# A helical minibinder against a histidine-containing phosphotransfer protein

The starting design was an 82-residue, three-helix minibinder set against a histidine-containing phosphotransfer protein from Pentapetalae.

Target: MEKKQLHRQIAVMRQSLFDQGYLDEQFVQLEELQDDANPNFVEEVATLYYRDSSRLIHNIEQALEKSPLDFHKLDSYMHQLKGSSSSIGAKKVKAECTQFREYCRTANGEG

Starting design: MEELSEFQQLIELLAEIVEELKEDEDEDEELIEFLTFILEEARRIFERAKERGGGGSIAVALFPVFAFAFLSAYLRKKEKNE

Here is the predicted structure of the unmutated complex.
């Protein structure tokens, strides 16, 4: 009984993330690549994404505390985060990176 | 403030999932410890976002993907191992 409720709750979370735009079809493709030849594929990709994005978020936070802001450095971090988010299907993160990069361009006096 | 409301709902859903995992004696303690840590970070992110008046944080957008990617990996392992 408990396993069925757990699986139901996980399915609800999964559907909510797709419905609200946090995930896209790239994540489904990621799940489908896991098979007998690559039995830990989703875990391996998730681990790399966690480590890479954690490093980038830390770097972004440090850069945001400096004055004046180094928009070139921030843009570079956002570009890297957008790339890794595309690989895992993190649609909302990609959108946030794109918006932030637009802000960097505008704040840098470019129109 | 819809983004913070959605984020809070996802935190609460994750918290329920973690509690169900703890009640199963056969569950991976390392996974439970990691998800508990992730949940604590999510609550910290939520409070910081609330203090700043909400919105638009990359951390808020990123966290649900983290939490679910590892949960999906766990679920697929359990299905394989039966």
């Amino acid at each position: 009984m408990e396993k069925k409720q757990l699986h139901r709750q996980i399915a609800v979370m999964r559907q909510s993330l797709f419905d609200q735009g946090y995930l896209d079809e790239q994540f489904v493709q990621l799940e489908e690549l896991q098979d007998d030849a690559n039995p830990n594929f989703v875990e391996e990709v998730a681990t790399l994404y966690y480590r890479d994005s954690s490093r980038l978020i830390h770097n972004i936070e440090q850069a945001l505390e400096k004055s004046p802001l180094d928009f070139h450095k921030l843009d570079s971090y956002m570009h890297q985060l957008k790339g890794s988010s595309s690989s895992i299907g993190a649609k909302k993160v990609k959108a946030e990176c794109t918006q932030f990069r637009e802000y960097c361009r505008t704040a840098n006096g470019e129109g | 403030m819809e983004e913070l409301s959605e984020f809070q709902q996802l935190i609460e859903l994750l918290a329920e999932i973690v509690e169900e995992l703890k009640e199963d004696e056969d569950e991976d303690e390392e996974l439970i410890e990691f998800l508990t840590f992730i949940l604590e970070e999510a609550r910290r992110i939520f409070e910081r976002a609330k203090e700043r008046g909400g919105g638009g944080s990359i951390a808020v957008a990123l966290f649900p993907v983290f939490a679910f990617a590892f949960l999906s990996a766990y679920l697929r392992k359990k299905e394989k191992n039966e």

Binder helix 3 formed most of the interface, crossing a largely hydrophobic surface that included target Phe27, Tyr49 and Val93. Helix 1 lay alongside, covering target Leu6, Met13 and Leu17. All structures and binding outcomes here were computed, not measured. Each round edited the best binder so far, called the parent.

## Helix 3 and its helix 1 flank

Round 1 changed isoleucine 58 to leucine and phenylalanine 66 to leucine. Against the parent, the variant was predicted to bind tighter. Leu58 kept target Ile57 and Met78 and added Leu81 and Glu96, while Leu66 reached target Tyr49 as well as Tyr50. Either might have improved the hydrophobic fit, and both were carried forward.

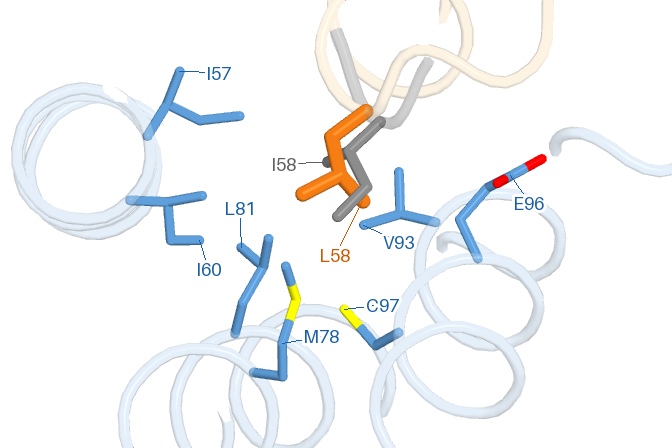
Isoleucine 58 (gray) to leucine (orange), with target residues including Ile57, Met78 and Leu81 in blue. In every panel, a dashed line is a polar contact in that particular model; the text goes by what most predictions agree on, which may be fewer bonds.

Round 2 changed serine 57 to valine and phenylalanine 68 to tyrosine. If tested, the variant was expected to come out about level with the parent. Val57 gained contact with target Glu96, and Tyr68 kept the ring's contacts while hydrogen-bonding to target Arg14. These additions brought no clear benefit, and the parent stayed.

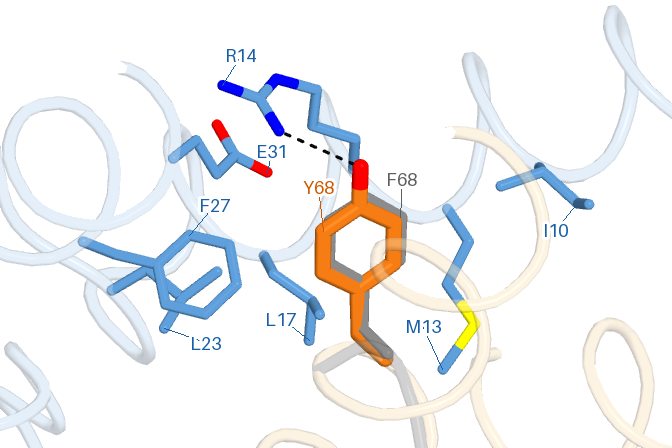
Phenylalanine 68 to tyrosine, with target Met13, Arg14 and Phe27.

In round 3, the binder bearing leucine 10 to serine and phenylalanine 68 to tryptophan was predicted to stick far worse than the parent. It could not be placed reliably on the target. Serine may have uncovered target Leu17 and Tyr22, or tryptophan may have overfilled the Phe68 site.

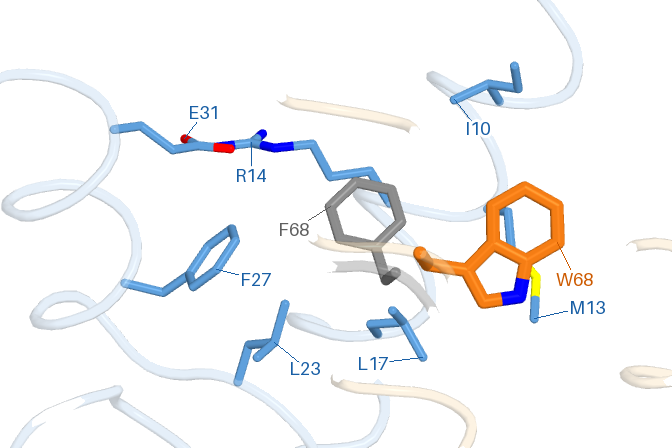
Phenylalanine 68 to tryptophan, with target Ile10, Leu17 and Phe27.

In round 4, predicted binding with isoleucine 17 to asparagine and alanine 69 to methionine worsened sharply. Asn17 gave up target Gln9, Ile10 and Met13 for Leu6, while Met69 extended beyond target Phe27 to Ala46 and Ile88. Lost hydrophobic cover and crowding beneath helix 3 were both plausible causes.

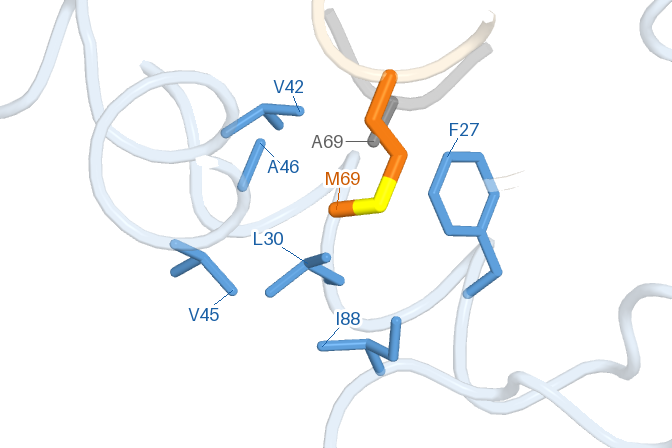
Alanine 69 to methionine, with target Phe27, Ala46 and Ile88.

Round 5 changed glutamate 6 to methionine and lysine 78 to glutamate. For this variant, modelled binding deteriorated. Met6 spread from target Gln20 onto Met13, Ser16, Leu17 and Tyr22, and Glu78 replaced a like-charge pairing with a salt bridge to target Lys3. However, binder Leu10 lost target Leu17 and Tyr22, which may have outweighed those gains.

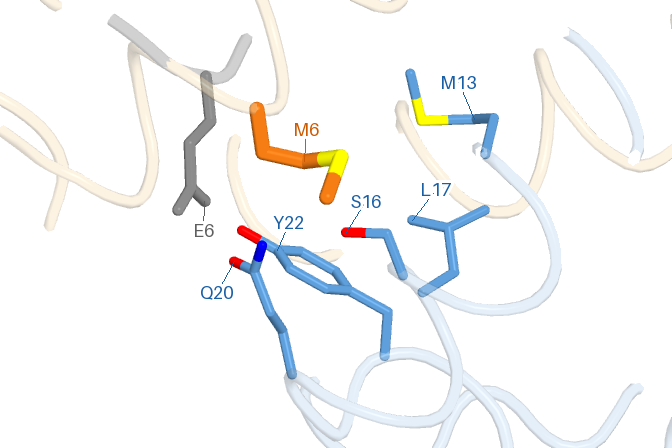
Glutamate 6 to methionine near target Leu17, Gln20 and Tyr22, with the old binder laid onto the new pose.

Round 6 changed isoleucine 17 to glutamine and valine 65 to tryptophan. With these edits, the parent was predicted to remain by far the better binder. Gln17 lost target Ile10 and Met13 and only grazed Gln9. Trp65 left target Tyr22, reached Phe27 and Tyr49, and hydrogen-bonded to the Ile88 backbone. The large ring apparently either failed to compensate or added strain itself.

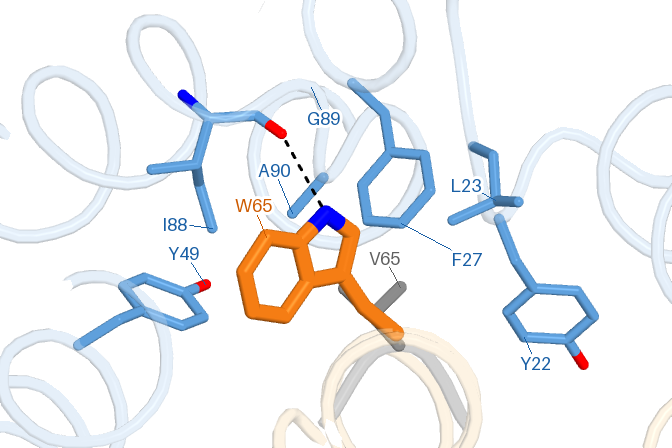
Valine 65 to tryptophan, with target Tyr22, Phe27, Tyr49 and Ile88.

Round 7 changed leucine 62 to phenylalanine and leucine 71 to methionine. Compared with the parent, the variant was predicted to bind much more weakly. Phe62 traded target Val93 for Tyr50 and Ile57, and Met71 settled against target Ile10. Binder Leu10 lost target Leu17 and Tyr22, suggesting that the disturbance reached helix 1.

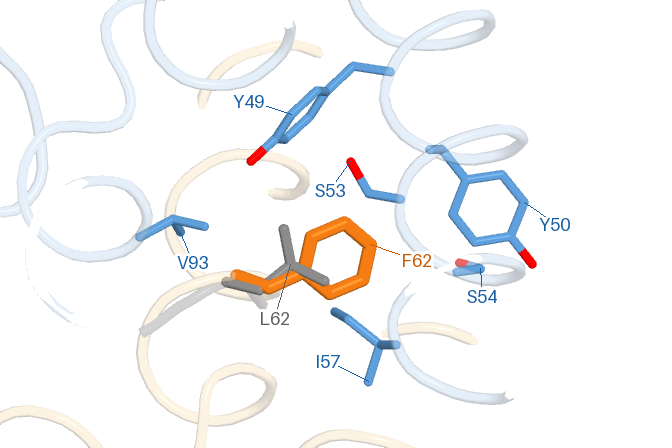
Leucine 62 to phenylalanine, with target Tyr49, Tyr50 and Val93.

Round 8 changed alanine 69 to valine and leucine 75 to histidine. In a test, this variant was expected to fall far behind the parent. Val69 added target Ala46, and His75 added a hydrogen bond to target His7. Binder Ser72 lost target Phe27, so even modest bulk at 69 may have shifted the helix, though histidine could also have been responsible.

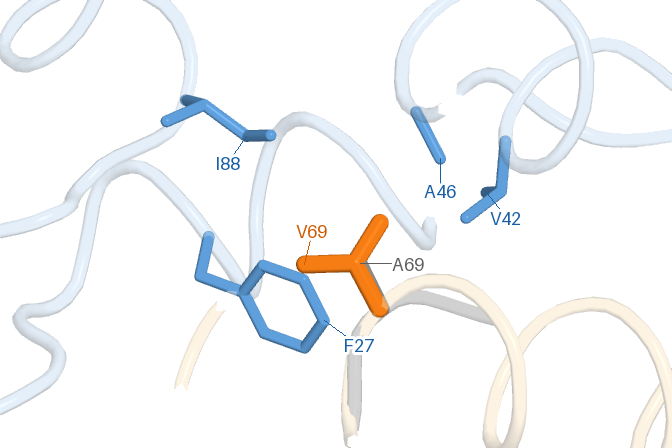
Alanine 69 to valine, with target Phe27, Val42 and Ala46.

In round 9, the binder carrying glutamate 16 to glutamine and isoleucine 17 to glutamine was predicted to hold the target far less well. No dependable bound arrangement emerged. In the parent, Glu16 had hydrogen-bonded to target Gln9, and Ile17 had covered target Ile10 and Met13. Together with rounds 4 and 6, this suggested that position 17 needed a hydrophobic side chain.

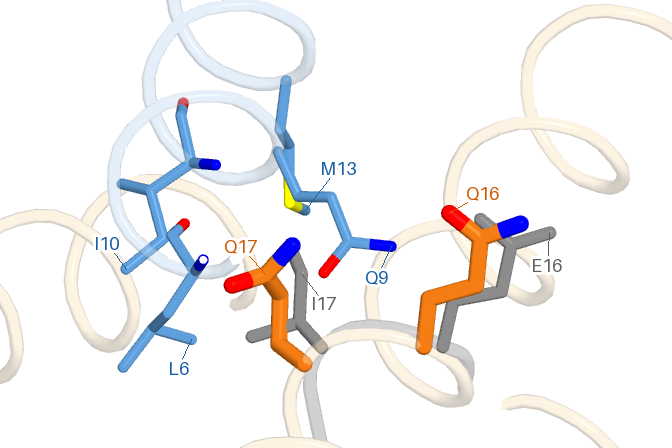
Glutamate 16 and isoleucine 17 each to glutamine near target Gln9, Ile10 and Met13, with the variant laid onto the parent's pose.

In round 10, computed binding with leucine 66 to phenylalanine and alanine 69 to isoleucine worsened greatly. Phe66 kept target Tyr49 and Tyr50, and Ile69 added target Ala46, but helix 1 lost contacts with target Gln9, Ile10 and Val12. Crowding at 69 again seemed plausible, although that edit was not isolated.

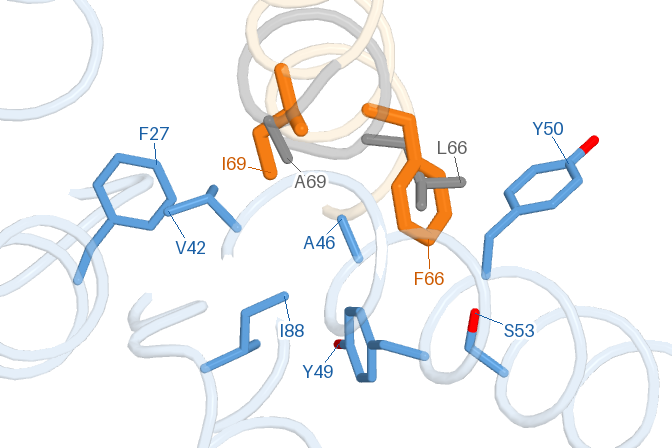
Alanine 69 to isoleucine and leucine 66 to phenylalanine, with target Phe27, Ala46 and Tyr50.

## The polar rim and the adjoining core

Round 11 changed only arginine 76 to tyrosine. For this variant, predicted binding improved. Arg76 had touched target Gln34 and formed a salt bridge with Glu31. Tyr76 kept target Gln34, rested against Pro39 and hydrogen-bonded to the Asp35 backbone. A ring with a polar tip apparently suited this target loop better than a flexible cation, and the edit was carried forward.

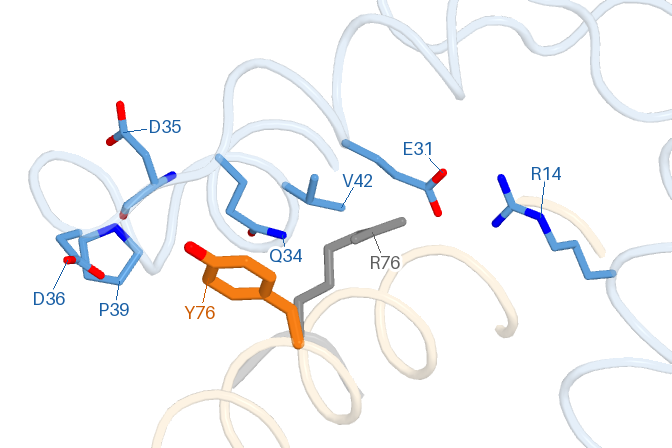
Arginine 76 to tyrosine, with target Glu31, Gln34, Asp35 and Pro39.

Round 12 changed leucine 10 to glutamine and leucine 58 to isoleucine. With these edits, the parent was predicted to be outperformed. Gln10 still lay against target Leu17 and Tyr22 and added hydrogen bonds to Ser16 and Gln20, while binder Glu6 gained a salt bridge to target Lys92. Ile58 kept the same partners as leucine. The new polar contacts offered an explanation, but neither edit was tried alone. Both were carried forward.

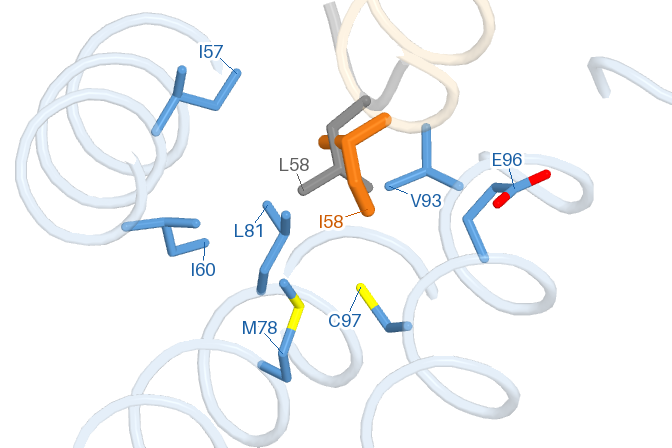
Leucine 58 to isoleucine, with target Ile57, Met78, Leu81 and Glu96.

Round 13 applied serine 57 to valine and phenylalanine 68 to tyrosine to the new parent. If tested, the variant was expected to come out behind. As in round 2, Val57 met target Glu96 and Tyr68 hydrogen-bonded to target Arg14. The contacts did not explain why the pair now did harm.

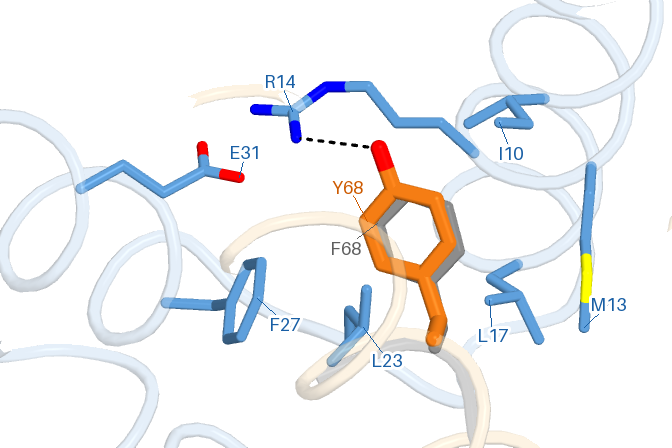
Phenylalanine 68 to tyrosine, with target Arg14, Leu17 and Phe27.

In round 14, the binder bearing leucine 66 to phenylalanine and serine 72 to leucine was predicted to stick far worse. Phe66 retained target Tyr50. Leu72 reached target Val42 but forfeited serine's hydrogen bond to Glu31, and binder Ala69 slipped from target Phe27 to Ala46. Covering a carboxylate with a bulky nonpolar group may have been costly.

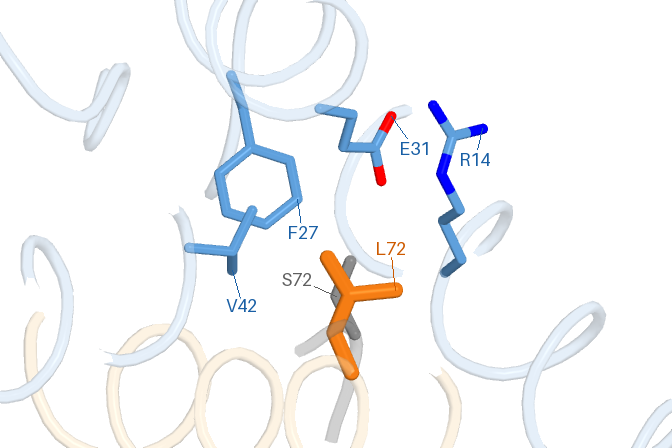
Serine 72 to leucine, with target Phe27, Glu31 and Val42.

## Helix 2 and the target's Tyr49–Tyr50 face

In round 15, predicted binding with phenylalanine 34 to arginine and leucine 75 to valine roughly held. Arg34 exchanged contact with target Tyr50 for a salt bridge to Glu43, while binder Phe37 took up that tyrosine. Val75 kept target Ile10 but lost His7. Gains and losses may have cancelled, and the parent stayed.

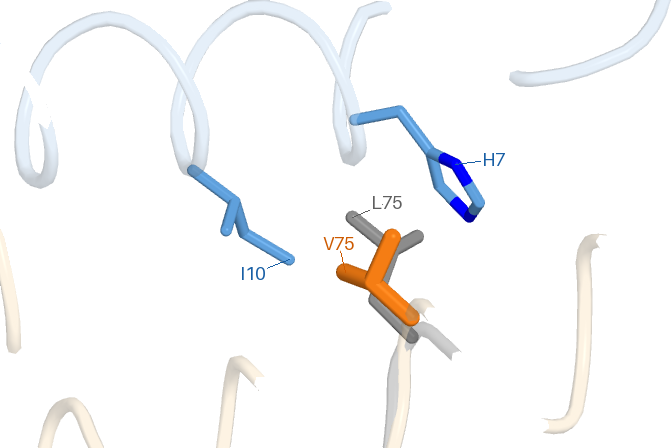
Leucine 75 to valine, with target His7 and Ile10.

Round 16 changed phenylalanine 34 to arginine and leucine 62 to glutamate. For this variant, modelled binding deteriorated. Arg34 again paired with target Glu43, while Glu62 hydrogen-bonded to target Tyr49 and Ser53 but lost Val93. Since round 15 had tolerated Arg34, partly burying a charge at 62 seemed the likelier cost.

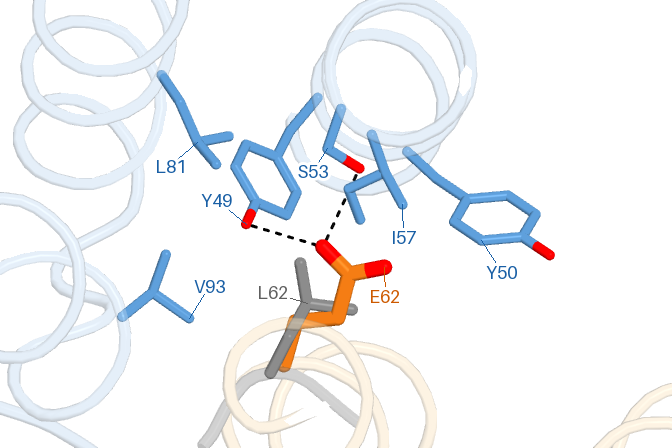
Leucine 62 to glutamate, with target Tyr49, Ser53 and Val93.

## The whole interface

The best design came from round 12 and was predicted to bind far better than the start. It carried Gln10, Leu66 and Tyr76, with position 58 back at isoleucine.

Final design: MEELSEFQQQIELLAEIVEELKEDEDEDEELIEFLTFILEEARRIFERAKERGGGGSIAVALFPVLAFAFLSAYLYKKEKNE

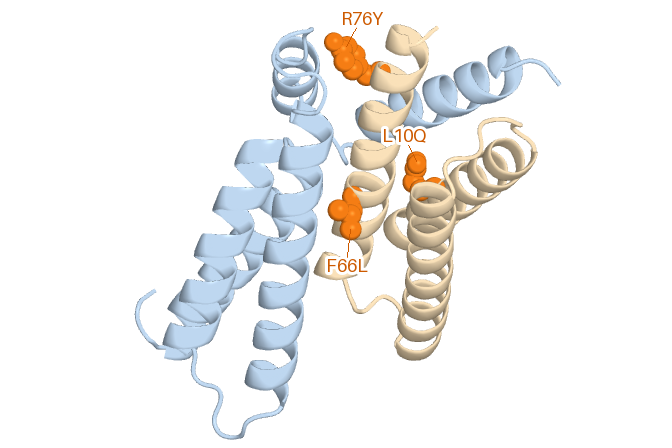
The final complex, with the target pale blue, the binder pale orange and side chains differing from the start as orange spheres.

The predictions favored a closely fitted hydrophobic face on binder helix 3: aliphatic side chains at 58, 62, 65 and 66, phenylalanine at 68, and small residues at 69 and 72 against target Phe27. On helix 1 they favored hydrophobic Ile17. At the rim they favored side chains able both to pack and to hydrogen-bond: Gln10 beside target Ser16 and Gln20, and Tyr76 against the target's Gln34–Pro39 loop.

They disfavored binders with polar residues at 17, added bulk at 65, 69 or 72, tryptophan at 68, or a ring or negative charge at 62, though these lessons all came from paired edits. Extra contacts alone did not reliably improve predicted binding, especially when established ones were lost elsewhere.